# Mutating a nanobody against a clostridial flagellar protein

The target is a flagellar protein from Clostridia, or possibly one domain of it.

Target sequence: MDLRNCPDCGKVFVYNTVNMCPDCRKEEEQEFIKVKEYLYKNPKIGAYDLSEATEVDEGKIVRWVREGRIQGKSFPGIVIPCDRCGKPIPEGRYCGSCSNELARGFSNATKQAEEPSVNIKAKFHTQR

Starting nanobody: QVQLVESGGGLVRTGGSLRLSCAASGSDLRYNTRKWYRQAPGLQREWIATIRRGHRKHYASSVEGRFTGSRENEETVYLYLNNLEPEDTAVYYCEVRDYIFGETYWGQGTQVTVSS

Computed backbone of the complex, before any changes:
Amino acid sequence: MDLRNCPDCGKVFVYNTVNMCPDCRKEEEQEFIKVKEYLYKNPKIGAYDLSEATEVDEGKIVRWVREGRIQGKSFPGIVIPCDRCGKPIPEGRYCGSCSNELARGFSNATKQAEEPSVNIKAKFHTQR
Amino acid sequence: QVQLVESGGGLVRTGGSLRLSCAASGSDLRYNTRKWYRQAPGLQREWIATIRRGHRKHYASSVEGRFTGSRENEETVYLYLNNLEPEDTAVYYCEVRDYIFGETYWGQGTQVTVSS
């Protein structure tokens, strides 16, 4: 039996395969429905105002857009931050300049290392 | 980046009350769900309260009925500690999570000491 703290609410729960307690999973499903319904009625709303109106954390809304659960192209008022620099972008993970910097870094690393593997952990993910 | 500062701790007698505050600055994470933890000497850090955006609040069973969280404004969250007991002696920490990147930020804590 693996006990963990829920990353969303903090409560102790029995971990199986999903790192969220059952109550928070149910609550998040209701939050998602509420957000989507509000977006249909207000398709140009920004993430801050949407968060305020629905009482759902702005970061959850942005994460759902990033994950493709909410179609970002249909809702132009919701921008997502670049994973590296935080610059607002309409879609994807990195802004143009950060994409270029990462591509140059990988090219330089592989040229210098002479190995095919890339073993880089990014600061923003702490795995690198 | 977000910065969290806890304050309001101190020495109090059994049965007393304190108001802790958690001030957040430096990023839009200040609007996020705010959590309170505590850590007594020799024990693991224990979750005690979650104050979500809006009206939703959650408490650990050990403090429910005695502790109340509230949001003063976008930057500041309070935790009211009532009917304090010596077992409540701990460093109290405020925490915010970045739901986009999965990062967790902590303040440095504020000491609460409850004397008998």

The site on the target combines a loop and strand at P7 to K11, the acidic helix residues E27 and E31, a mostly helical stretch from Y48 to R66, and a loop at P81 to D83. Numbering is sequential along each chain and follows no antibody scheme.

Structures and outcomes alike come from computational prediction, with nothing measured in the lab. Every mutation is in the binder, and each variant is built on and compared with the best design so far.

## CDR1 and the acidic helix

The complex with the binder bearing D28F is predicted to be about as tight as the starting one. Neither aspartate nor phenylalanine holds a lasting contact with the target from this CDR1 position, which may explain the indifference. The starting design stays.

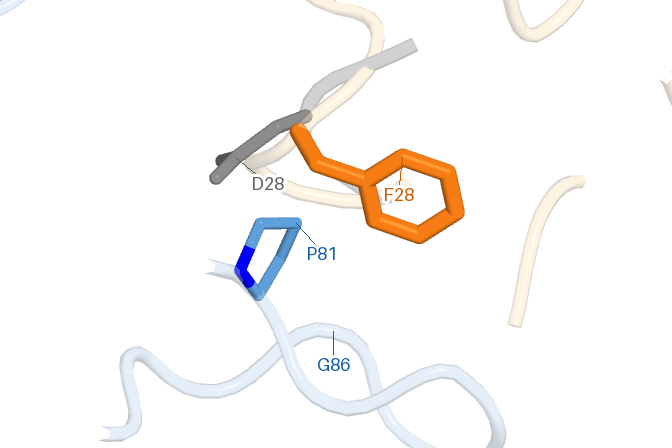
D28F near target P81 and G86, with the old binder laid onto the new pose, the old side chain gray, the new one orange and target residues blue. These views use one predicted model apiece and draw its polar contacts as dashes; the description keeps to bonds found in a majority of the models.

T33E is worth a look, because it greatly impairs predicted binding. In CDR1, T33 hydrogen-bonds to target D57 through both backbone and side chain. The variant cannot be placed reliably, so its contacts are unknown, but a longer, negative side chain is probably a poor neighbor for that aspartate.

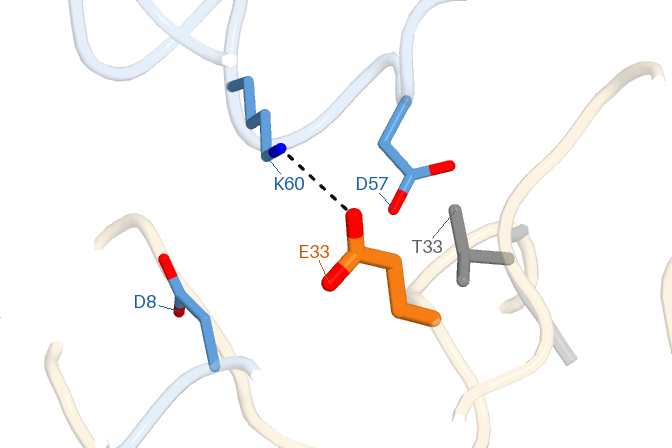
T33E with target D8, D57 and K60.

My guess from the model is that R56K weakens binding. In CDR2, R56 forms salt bridges with target E27 and E31 and a hydrogen bond to the backbone of target E55. Lysine keeps the charge but holds only E27, suggesting that arginine's broad guanidinium group is better at joining several partners.

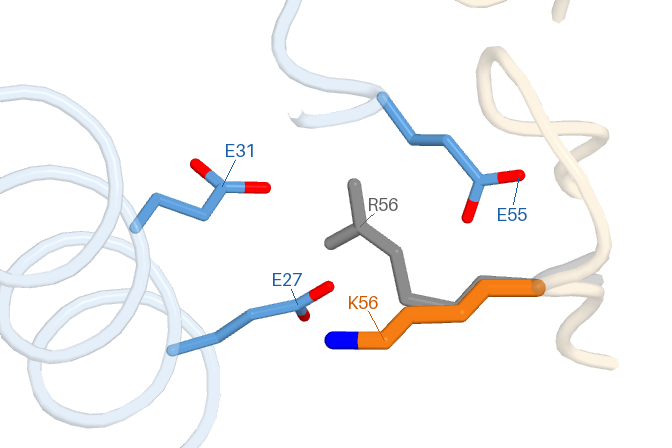
R56K with target E27, E31 and E55.

## CDR3 and its neighboring loops

Bearing E103Q, the binder is expected to bind with unchanged strength. E103 in CDR3 only grazes target F124, and glutamine finds no regular partner, so this charge seems to matter little.

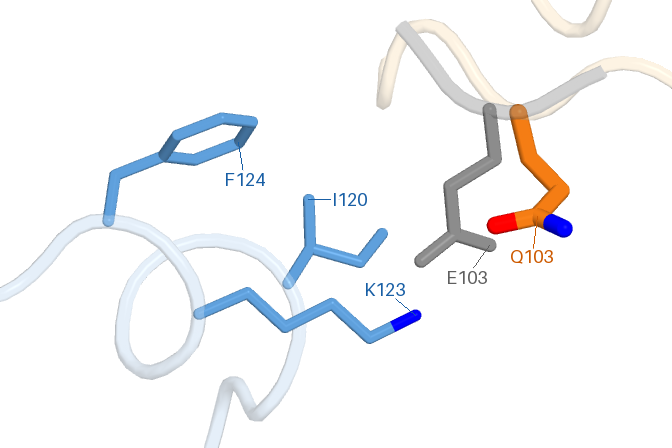
E103Q with target I120, K123 and F124.

The modelled complex with Y31Q/I100L is likely no different in strength from that with the best design so far. In CDR1, Y31 rests against target Y48, whereas glutamine just brushes target Y48 and D57. In CDR3, leucine keeps isoleucine's contacts with target G59, V62 and P81, adds R63 and R66, and hydrogen-bonds to R66 through its backbone. A loss and a gain may cancel, though this variant alone cannot show that. Neither mutation is kept.

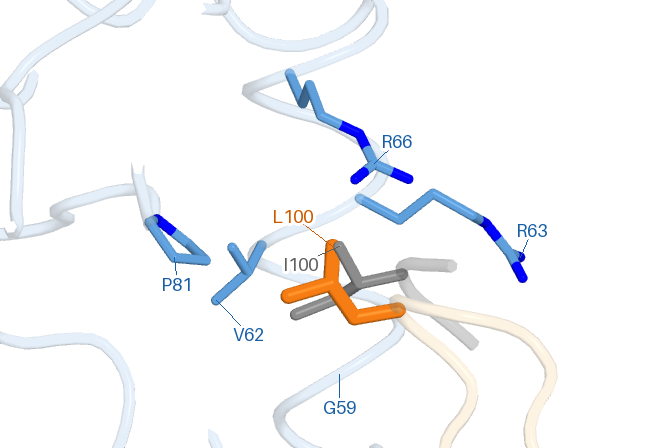
I100L with target G59, V62, R63, R66 and P81.

Y31K/R56I deserves a look, because it sharply impairs computed binding. Binder K31 gives up the tyrosine's packing on target Y48 for glancing contacts, and I56 loses the arginine's hold on target E27, E31 and E55. Either loss could be responsible.

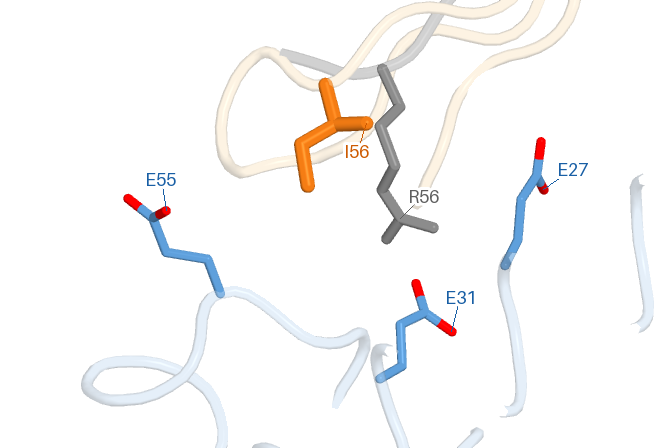
R56I with target E27, E31 and E55.

Going by the prediction, my guess is that Y99D/I100S weakens binding. Y99 in CDR3 hydrogen-bonds to target D8 and lies against D57, G59 and K60, while aspartate puts a negative charge beside both of those acids. Binder S100 gains a backbone hydrogen bond with target G59 but no longer reaches P81. Repulsion and reduced packing are both plausible causes.

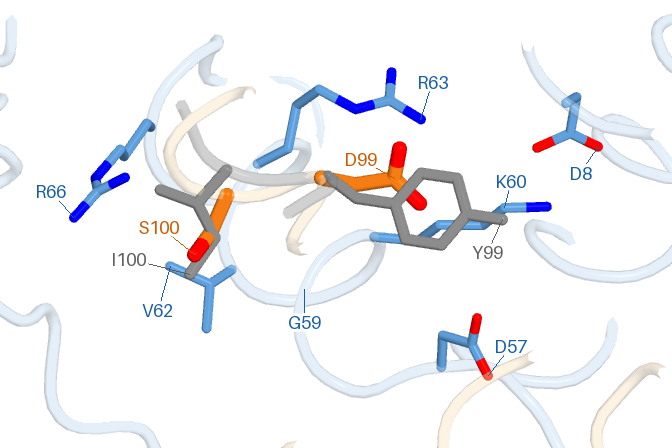
Y99D/I100S with target D8, D57, G59, K60, V62, R63 and R66.

## The arginines of CDR2 and CDR3

Bearing R56I alone, the binder is predicted to bind far less strongly. Short, nonpolar isoleucine cannot replace the bonds to target E27, E31 and E55, and a new salt bridge from binder R53 to target E52 does not make up for them. R56I is thus enough to cause a large loss without Y31K.

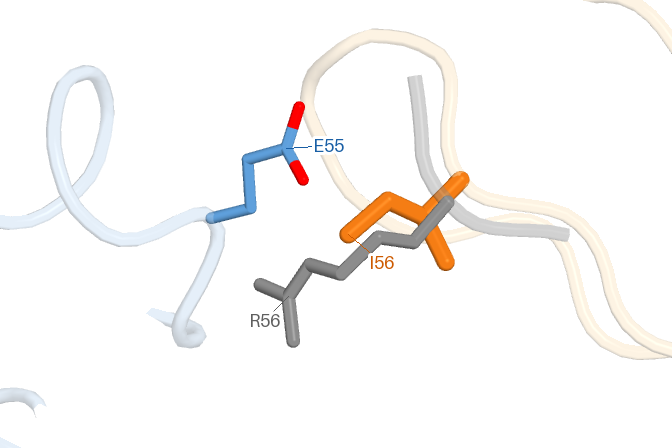
R56I near target E55, with the old binder laid onto the new pose.

The complex with R53S/R97Q is predicted to be much looser than with the best design so far. R53 in CDR2 hydrogen-bonds to target S51 and lies along S51 and E52, whereas serine bonds to target D57 instead. In CDR3, glutamine loses R97's hydrogen bond to the backbone of target P7 and hardly reaches that residue. The cost cannot be divided between the mutations.

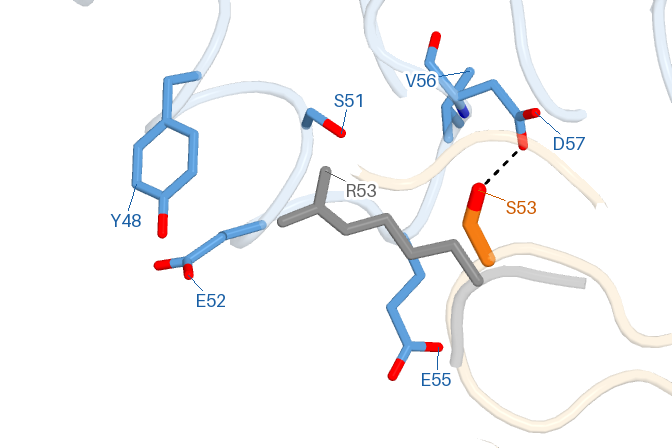
R53S with target Y48, S51, E52, E55, V56 and D57.

## Around the target's P7 to C9 loop

Y99R is worth a look, because it impairs modelled binding. Arginine forms salt bridges with target D8 and D57, which looks attractive, but it also sits close to the positive target K60. Together with the Y99D/I100S result, this suggests that a patch of mixed charge suits a neutral, hydrogen-bonding ring better than either charge.

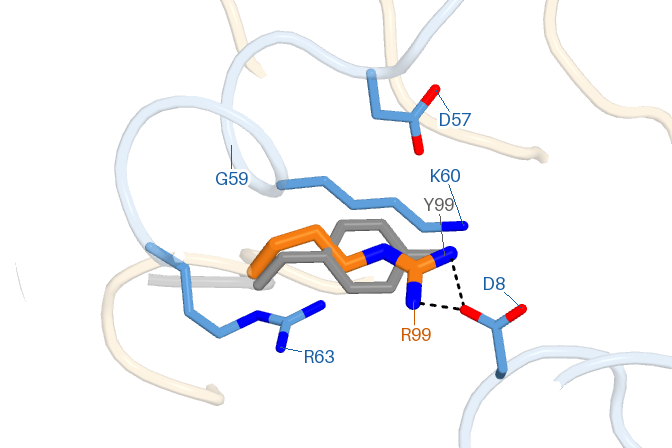
Y99R with target D8, D57, G59, K60 and R63.

My guess from the model is that K35Y greatly weakens binding. K35 in CDR1 donates a hydrogen bond to the backbone of target P7 and leans on C9. Tyrosine meets target D8 instead, while binder R97 loses its packing on target P7 and binder Y99 its bond to target D8. The bulky ring probably disturbs the fit around this loop.

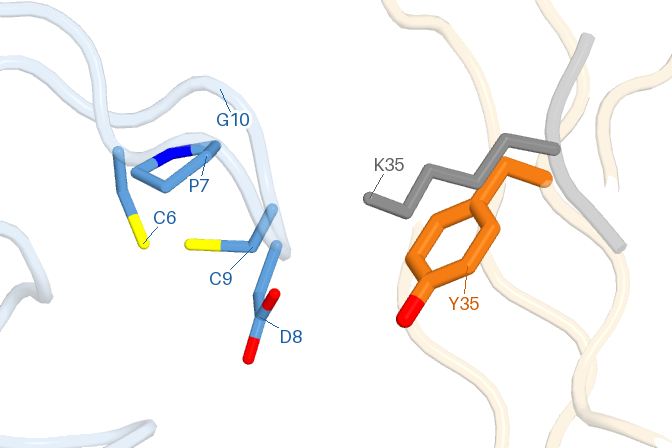
K35Y with target C6, P7, D8, C9 and G10.

Bearing N32R/R52Y, the binder is expected to bind much less strongly. Position 32 in CDR1 only skims target D57, before and after. In CDR2, R52 forms salt bridges with target D8 and E27, while tyrosine makes faint contact with target D8 and C9. The lost bridges are the more visible explanation, but neither mutation is tested alone. The starting design is still the best design so far.

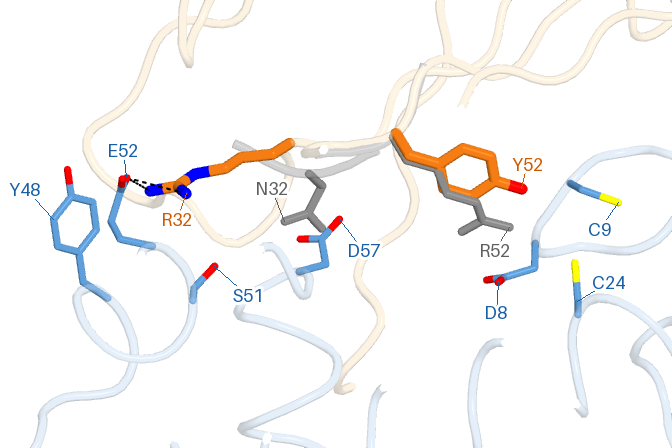
N32R/R52Y with target D8, C9, C24, Y48, S51, E52 and D57.

## CDR3 against the target's G59 to R66 helix

The complex with I100L alone is predicted to be tighter than with the best design so far. Leucine again keeps target G59, V62 and P81 and adds R63 and R66, including the backbone hydrogen bond to R66. It also reaches target F124, and binder D28 and L29 pick up target R128 and H125, respectively. Moving the side-chain branch one carbon outward seems to improve the fit against the helix, and the result implies that Y31Q offset this gain earlier. I100L is carried forward.

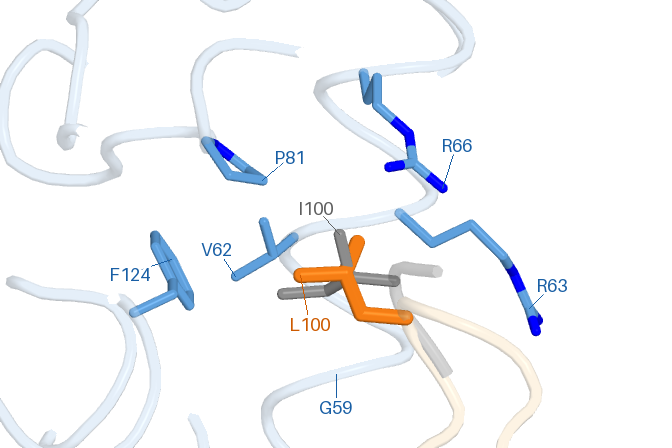
I100L with target G59, V62, R63, R66, P81 and F124.

## CDR2 around target E55

R56K is worth another look, because with I100L present it doesn't appreciably move predicted binding. Lysine gives up the bonds to target E27, E31 and E55 and keeps only a light touch on E27. The contacts do not explain why this is tolerated now when it was costly before. The binder keeps R56.

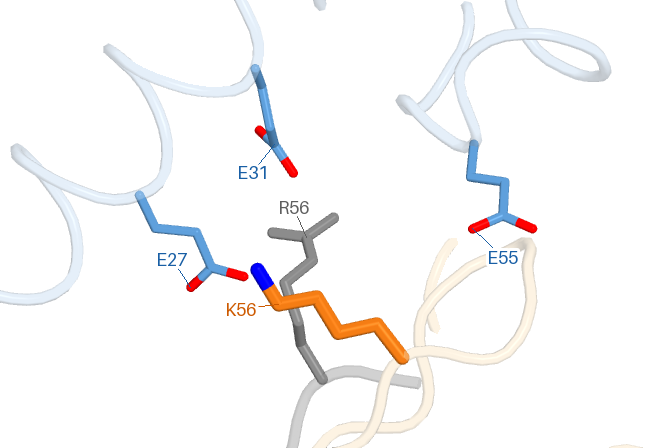
R56K with target E27, E31 and E55.

From the prediction, my guess is that N32Q/R53M greatly weakens binding. In the best design so far, N32 sits against target D57, and R53 hydrogen-bonds to target S51 and lies along S51 and E55. No trustworthy pose emerges for the variant. Methionine lacks arginine's charge and hydrogen-bond donors, but the longer glutamine could also contribute.

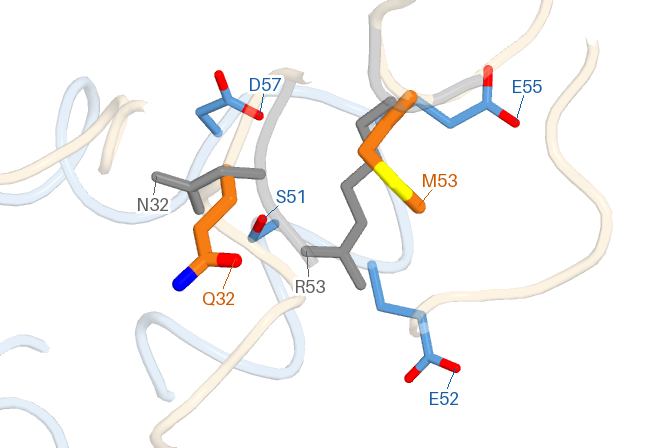
N32Q/R53M laid onto the earlier design's pose, with target S51, E52, E55 and D57.

Bearing G54N/R56Y, the binder is computed to bind far less strongly. Glycine at this CDR2 position scarcely meets target E55, and asparagine adds only a marginal contact with target E31. Tyrosine loses R56's salt bridges and hydrogen bond, and binder H58 loses its bond to target E27. This fits a need for positive charge at position 56, although G54N may share the blame.

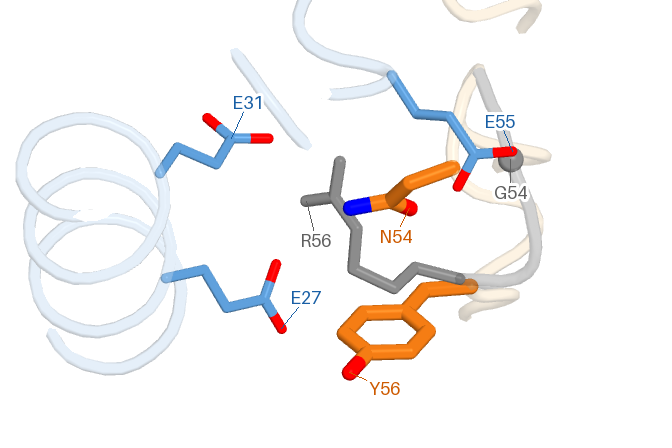
G54N/R56Y with target E27, E31 and E55.

The modelled complex with R53F is likely much looser than with the best design so far. Phenylalanine covers target S51, E55 and V56 but cannot make arginine's hydrogen bond to S51, and the contacts of binder D28 and L29 with target R128 and H125 disappear. Packing alone seems insufficient on this polar, acidic surface.

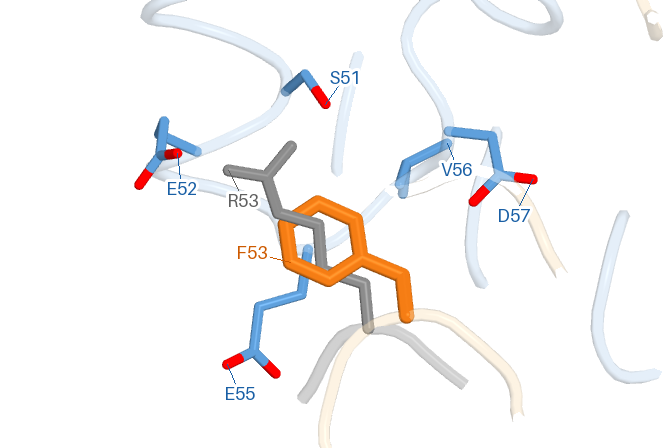
R53F with target S51, E52, E55, V56 and D57.

## Target E27 and the P81 to D83 loop

H58Y/F101R is worth a look, because it improves predicted binding. In CDR2, tyrosine keeps histidine's hydrogen bond to target E27. In CDR3, arginine trades F101's packing on target P81, I120, K121 and F124 for a salt bridge with target D83. The pose shifts, binder R52 gains a hydrogen bond to the backbone of target D8, and binder D28 and L29 release target R128 and H125. The new charge pair is a plausible cause, but neither mutation is isolated. Both are carried forward.

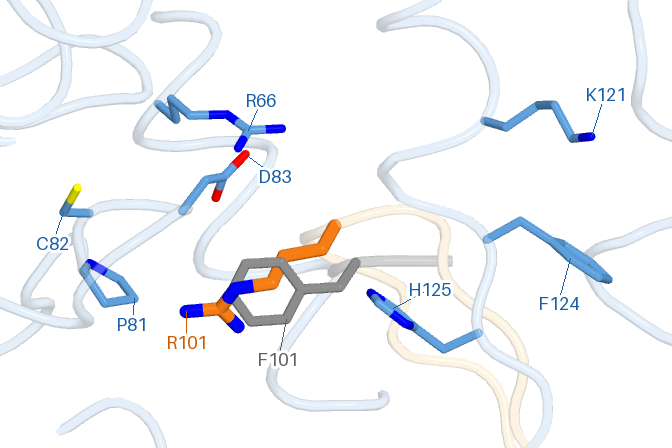
F101R with target R66, P81, C82, D83, K121, F124 and H125.

## The whole interface

The best design overall carries H58Y/I100L/F101R. It is predicted to bind far better than the start, and its interface is modelled with confidence.

Final nanobody: QVQLVESGGGLVRTGGSLRLSCAASGSDLRYNTRKWYRQAPGLQREWIATIRRGHRKYYASSVEGRFTGSRENEETVYLYLNNLEPEDTAVYYCEVRDYLRGETYWGQGTQVTVSS

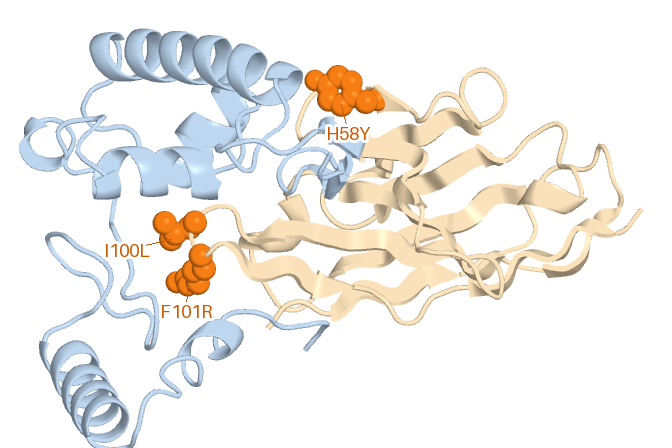
The final complex, with the target pale blue, the binder pale orange and the side chains of H58Y/I100L/F101R as orange spheres.

The predictions favor a positive CDR2 facing the target's acids: binder R52 at target D8 and E27, binder R53 at target S51, E52 and E55, and binder R56 at target E27 and E31. Every variant that removes one of these charges fares far worse, and lysine at position 56 is at best neutral. In CDR1, they favor a small hydrogen-bonding T33 at target D57, a slender K35 at the backbone of target P7, and probably an aromatic Y31 on target Y48.

In CDR3, they favor neutral Y99 among the target's mixed charges and leucine at position 100 against the target helix. Binder R101 beside target D83 is favored in combination with binder Y58 at target E27. They argue against an acid at binder position 33, a bulky ring at 35, a charge at 99 and uncharged replacements for the CDR2 arginines, while the mutations tried at peripheral positions 28 and 103 make little difference.